The target is the tRNA threonylcarbamoyladenosine biosynthesis protein TsaE from Candidatus Levybacteria.

Target sequence: MEETEFITRSARETEDLGSKLAHNFRIGNIIVLTGELGAGKTTFVQGVGKAFNIKSRIISPTFILVRRHKVKLKTQNSKLKTTTPLDETRGKQNLKTLYHIDLYRLEDSEEIKNLGLEEIFEDPNAIFFVEWGEKHEELKASWEINFEILEKDKRRITLKHE

Starting minibinder: MSEETKEQLELAADMIFQLIMEAKVIAIQLKPLKLAVKRLAKSGGENAEEQLEEMAEDMEIIQEDFEELQEDMKDAKELLEEIAEEEQ

Backbone model:
């Protein structure tokens, strides 16, 4: 089990970290984000979205659970260029959708089980970010990322790759 | 059938799959919103006006997702019409 720690000193640094680490994630990954309210989970996802050229606004929903964001990474036409960008091998190819899921407002584990989120996870060209994902008892995360508030603008962000 | 037509049909099928996923997301978004509205109707609560404003904002988000579904459906329909015209 691999564990990596980062310290960020502003919301922008947390967002930049999300952008940088986006290249480590793969299609089909379920990334569970843990930590108290305001610890930087959504800001991190905004950074990942930036790296994936997502144009839709990534915001923390209040009563809804799931947002679907189109990934706008465009492969050149069917005639590939002779030089392939190095980043194409890091899981960006064929990614079409980022799902942003936030379970904050759900208290009942039975209700979570009955939402039908399993159908969303069947999308073969997607990546999934689940805030408060520890509430979903049956969810098998590919990554767990914990966000701790150290000081007003300072965060400890710990990644575990399962 | 030409190789180009097969490729267009596969693209159309993929577009329809994405419509299915968009529809599922909208349904999942509406469930907790419905429950929140019902809970507020039963008990009211100290912050009813603020909660109603949040619910309205969430409904706007759901509406935006529905509008995207409509746009994507139009694109899929146009591709199917294009394929049909080529098949004569």
């Amino acid at each position: 089990m691999e564990e990596t720690e980062f310290i960020t000193r502003s919301a922008r640094e947390t967002e930049d970290l999300g952008s940088k680490l986006a290249h480590n994630f793969r299609i089909g990954n379920i990334i569970v984000l843990t930590g108290e309210l305001g610890a930087g989970k959504t800001t991190f996802v905004q950074g990942v979205g930036k790296a994936f050229n997502i144009k839709s606004r990534i915001i923390s929903p209040t009563f809804i659970l799931v947002r679907r964001h189109k990934v706008k990474l465009k492969t050149q036409n069917s005639k590939l260029k002779t030089t392939t960008p190095l980043d194409e091998t890091r899981g960006k190819q064929n990614l079409k959708t980022l799902y942003h899921i936030d379970l904050y407002r759900l208290e009942d584990s039975e209700e979570i089980k009955n939402l039908g989120l399993e159908e969303i996870f069947e999308d073969p060209n997607a990546i999934f970010f689940v805030e408060w994902g520890e509430k979903h008892e049956e969810l098998k995360a590919s990554w767990e990322i914990n966000f701790e508030i150290l000081e007003k603008d300072k965060r400890r962000i710990t990644l575990k790759h399962e | 059938m030409s190789e180009e037509t097969k490729e267009q049909l596969e693209l159309a099928a993929d577009m329809i799959f994405q419509l299915i996923m968009e529809a599922k997301v909208i349904a999942i978004q509406l469930k907790p919103l419905k429950l929140a509205v019902k809970r507020l109707a039963k008990s009211g609560g100290e912050n009813a006006e603020e909660q109603l404003e949040e619910m309205a904002e969430d409904m706007e988000i759901i509406q935006e997702d529905f509008e995207e579904l409509q746009e994507d459906m139009k694109d899929a329909k146009e591709l199917l019409e294009e394929i049909a015209e080529e098949e004569q």

All structures and binding effects described here come from computation, not experiment.

The E22V/D65G variant appeared, in prediction, to bind far less strongly than the starting design, which remained the reference. Binder E22 and D65 had formed salt bridges with target R68 and R67, and the variant could not be placed with confidence. Losing both charges, and putting flexible glycine in the second helix, may have contributed.

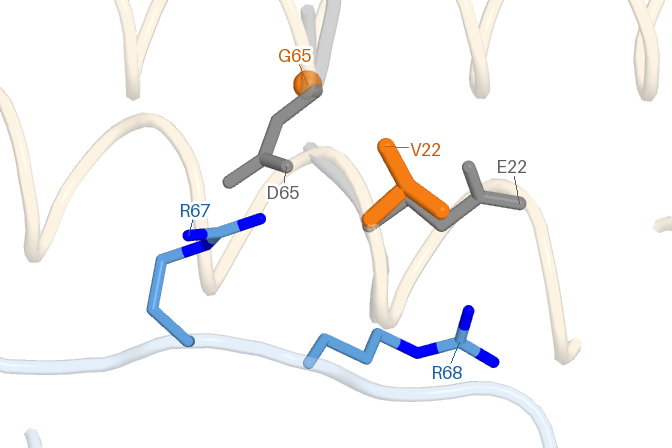
E22V/D65G laid onto the earlier pose beside target R67 and R68, with old side chains gray, new ones orange and target residues blue. Only one of the repeated predictions is pictured each time, with dashes for its possible hydrogen bonds; a bond that most other predictions lack is treated as absent in the text.

With K24L/V25Q in the binder's first helix, predicted engagement was impaired. L24 still touched target E119 but could not keep the lysine's salt bridge. Q25 hydrogen-bonded to the backbone of target R68, giving up the valine's packing against V66 and Y99. Each side chain seemed a poorer chemical match for its surroundings.

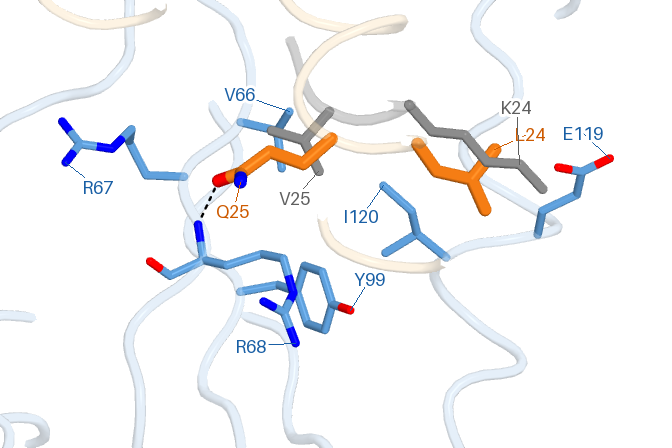
K24L/V25Q with target V66, R67, R68, Y99, E119 and I120.

Q18S/L79F was predicted to be favorable and became the reference. Binder Q18 had hydrogen-bonded to target R68, which serine only grazed, and position 79 made no lasting contact before or after. Binder K31 gained a hydrogen bond to the backbone of target N114, but neither change's own contacts explained the gain.

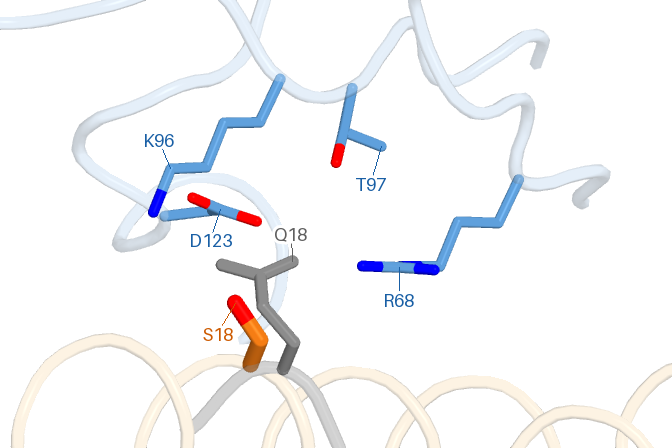
Q18S with target R68, K96, T97 and D123.

When M21K/V25Q was introduced, the modelled complex was much weaker, with no reliable pose. Binder M21 had rested on target I120, and V25 on V66, R68, Y99 and I120. A charge and an amide probably suited this largely hydrophobic patch poorly.

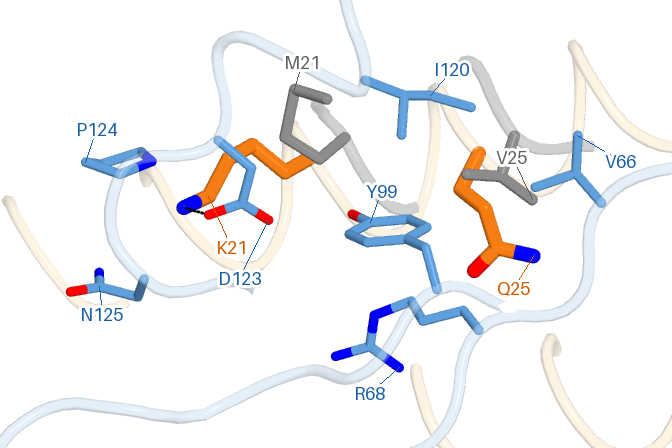
M21K/V25Q with target residues including V66, R68, Y99 and I120.

I28V/E68Q seemed to bind less strongly than the reference in the model. The smaller V28 kept contact with target I120 and added L65 and V66, while neutral Q68 lost the salt bridge to target K70. The missing charge was one possible cause, but the changes were not separated.

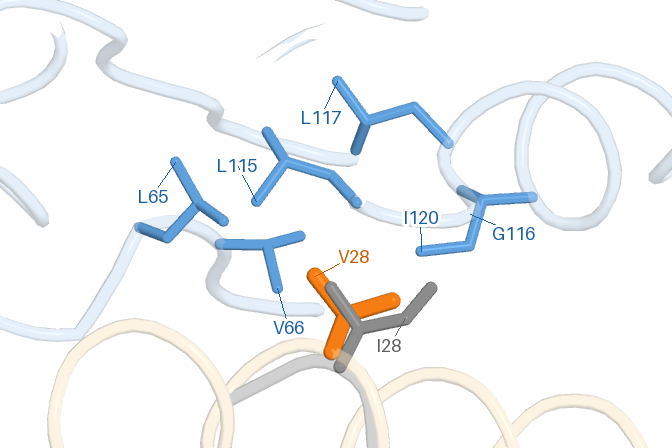
I28V with target L65, V66, L115, G116, L117 and I120.

With M21A/E68Q, engagement was expected to be roughly preserved, and the reference was kept. Binder A21 touched target I120, as methionine had, and also D123; Q68 again lost target K70. That salt bridge thus looked dispensable here, casting some suspicion on I28V, although a shift in pose blurred the comparison.

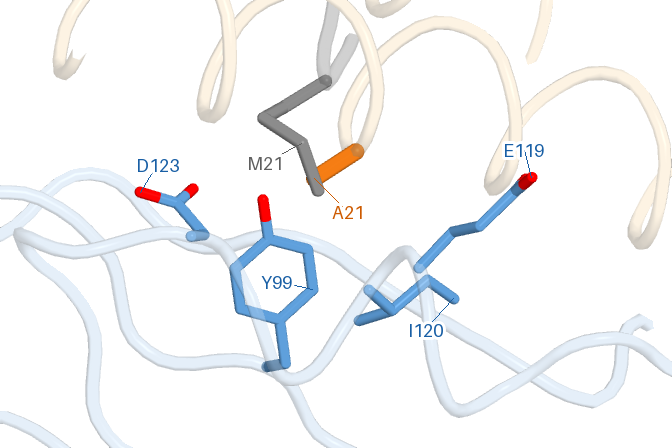
M21A with target Y99, E119, I120 and D123.

The computed effect of L11E/R39K was favorable, and both changes were carried forward. Binder position 11 stayed out of steady contact, and K39 did not maintain the arginine's salt bridge to target E111. The contacts left this improvement unexplained.

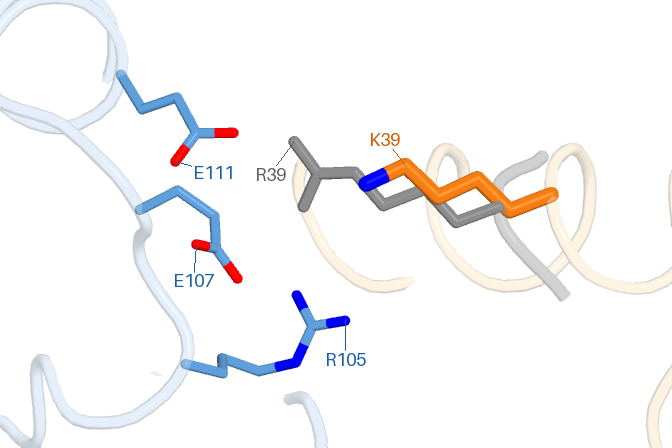
R39K with target R105, E107 and E111.

Introducing P32Q/M55K gave a weaker predicted complex. Binder P32 and M55 had both packed against target F63. Q32 kept only target L65, K55 had no stable partner, and binder A36 and E54 also left F63. The aromatic ring probably needed the nonpolar cover these changes removed.

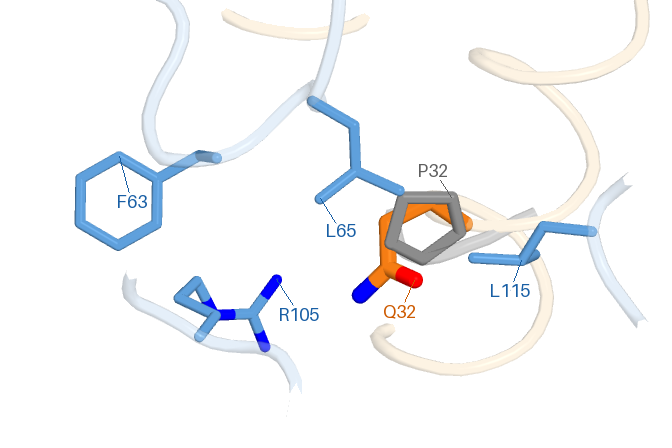
P32Q with target F63, L65, R105 and L115.

E22L/K24M appeared to bind much less strongly in prediction. Binder L22 lay against target R68, as the glutamate had in this reference, while M24 touched target E119 without a salt bridge. Binder D58 also lost its hydrogen bond to the backbone of target I64. As with K24L, the lost positive charge was a plausible cause.

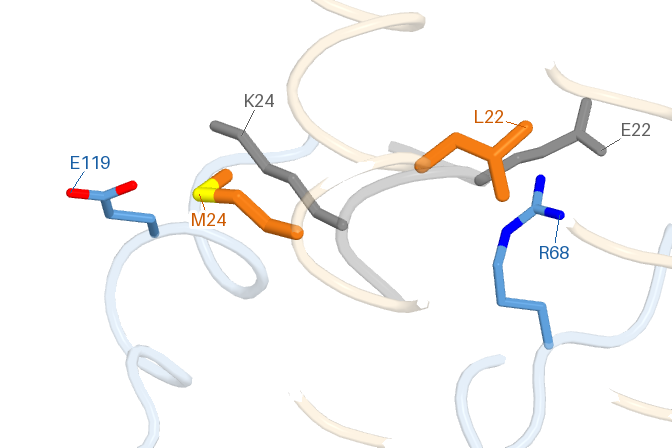
E22L/K24M with target R68 and E119.

Once the binder took on E22A/A27P/D58E, its expected engagement was severely impaired. A22 still met target R68. D58 had hydrogen-bonded to the backbone of target F63 and I64, but the longer glutamate held only the I64 bond. Position 27 had no steady contact either way, though a proline there may have distorted the first helix.

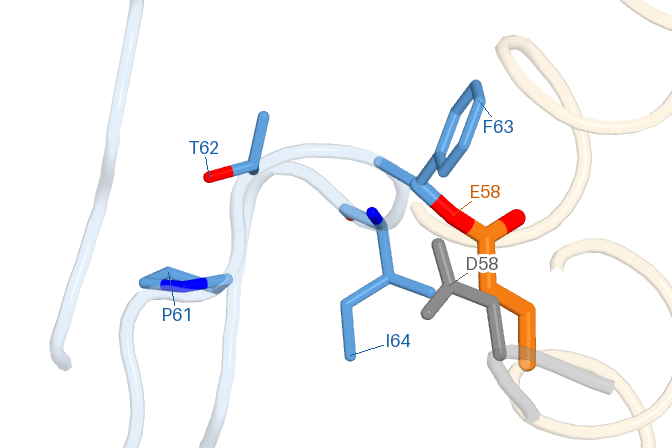
D58E with target P61, T62, F63 and I64.

K24N/V25Q was computed to be strongly unfavorable. Binder N24 replaced the salt bridge to target E119 with a hydrogen bond. Q25 again bonded to the backbone of target R68, and lost Y99 and I120. The new hydrogen bonds apparently could not replace charge pairing and nonpolar packing.

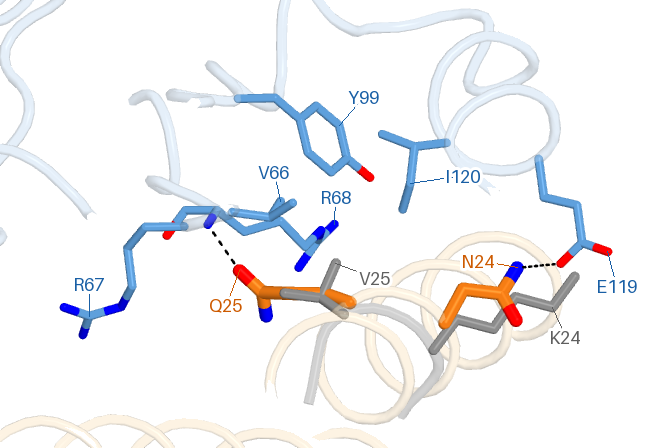
K24N/V25Q with target V66, R67, R68, Y99, E119 and I120.

When I16V/D58E/I61M was introduced, the modelled complex was weaker. Binder position 16 remained without steady contact, and M61 kept target I64 while trading P61 and R67 for I59. E58 lost the hydrogen bonds to the target backbone altogether, suggesting again that aspartate's shorter reach fitted better.

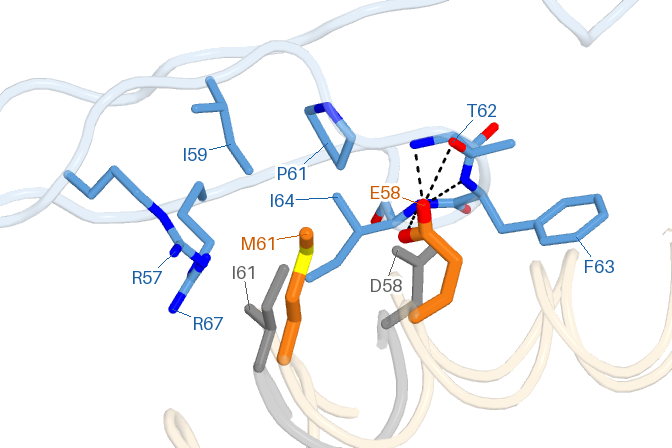
D58E/I61M with target residues including I59, T62, F63, I64 and R67.

The K24F/D65F variant seemed, by prediction, to bind far less strongly than the reference. F24 lay against target E119 and F65 against target I64 and R67, but the salt bridges to E119 and R67 were gone. Aromatic bulk looked a poor substitute for complementary charge.

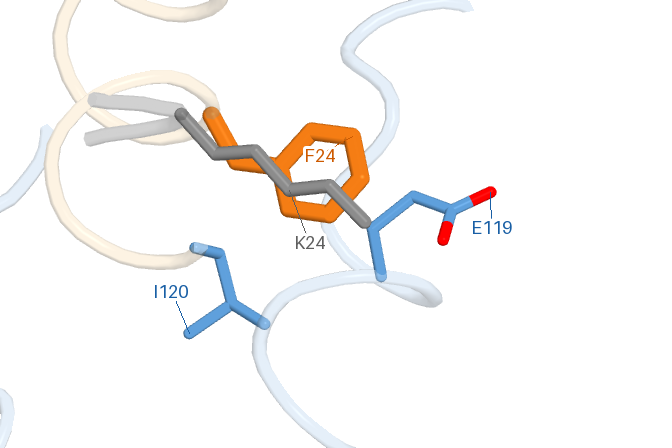
K24F with target E119 and I120.

With S18A/M55I/D72L, predicted engagement was greatly impaired. Binder A18, like serine, only brushed target R68, and L72 lost the salt bridge to target K70. I55 lost target F63, as did binder A36 and E54. Since isoleucine is also hydrophobic, methionine's length and flexibility may have mattered at 55.

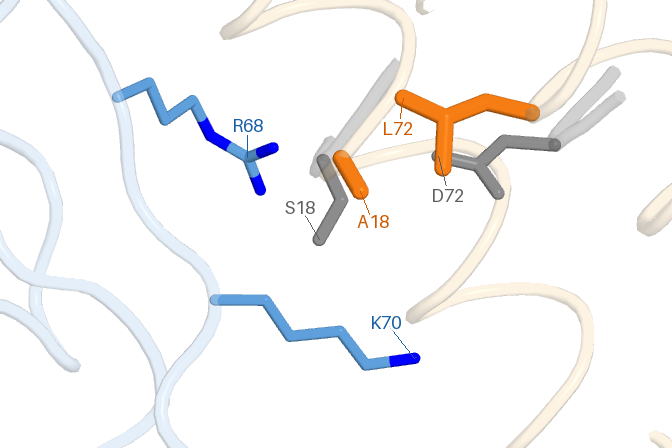
S18A/D72L with target R68 and K70.

E22A/P32A/I61M was predicted to be favorable and became the reference. Binder A22 kept target R68. A32 left target F63 but retained L65 and added I64 and L115, while binder Q51 picked up F63. M61 exchanged target P61 for I59, keeping I64 and R67. Replacing proline may also have steadied the helix, though no change was isolated. E22A and I61M had each appeared in a weaker variant containing D58E, which pointed to their companions as the likelier problem.

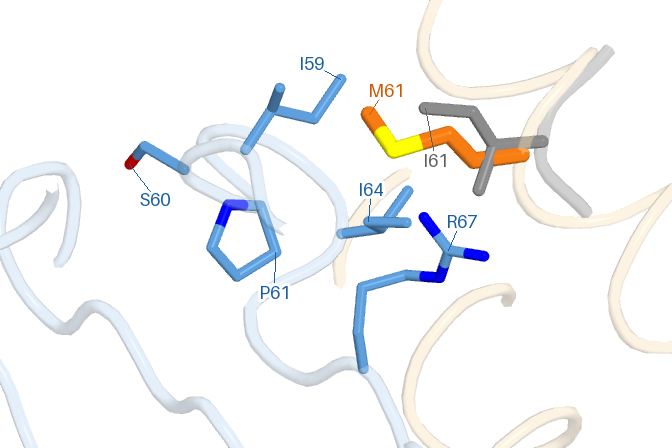
I61M with target I59, S60, P61, I64 and R67.

This last variant was the best overall, carrying L11E/Q18S/E22A/P32A/R39K/I61M/L79F. It had a confidently modelled interface and was predicted to bind far better than the start.

Final sequence: MSEETKEQLEEAADMIFSLIMAAKVIAIQLKALKLAVKKLAKSGGENAEEQLEEMAEDMEMIQEDFEELQEDMKDAKEFLEEIAEEEQ

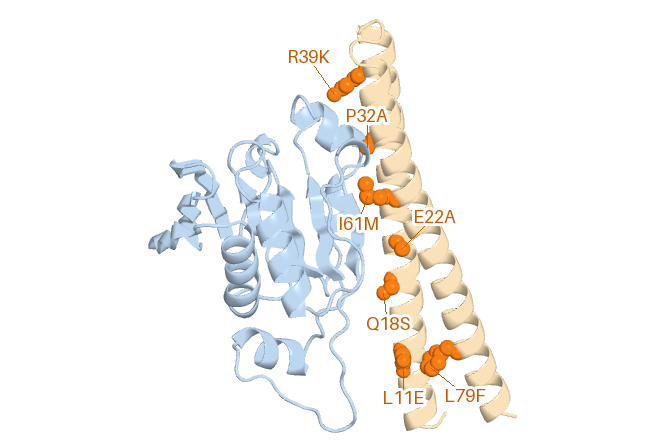
The final complex, with the target pale blue, the binder pale orange and side chains that differ from the start as orange spheres.

The predictions favored a nonpolar core contributed by both binder helices. V25 and I28 covered the target patch around V66 and I120, next to position 21, where methionine or alanine served. A32 met target I64, L65 and L115; A36 and M55 covered target F63; and M61 and I62 lay on target I64. Beside them, the short acidic D58 hydrogen-bonded to target T62 and the F63 backbone.

Around that core, the models favored complementary charges: binder K24 against target E119, D65 against R67 and D72 against K70. Binder K39 also paired with target E107 and E111 in the final complex, whereas the charges at binder 22 and 68 looked more expendable.

Predicted binding fell in variants that removed the charge at binder 24, 65 or 72, put glutamine at 25 or 32, put lysine at 21, replaced M55, lengthened D58 or placed proline at 27. Those are the changes to avoid, with the caution that each was tested only in combination.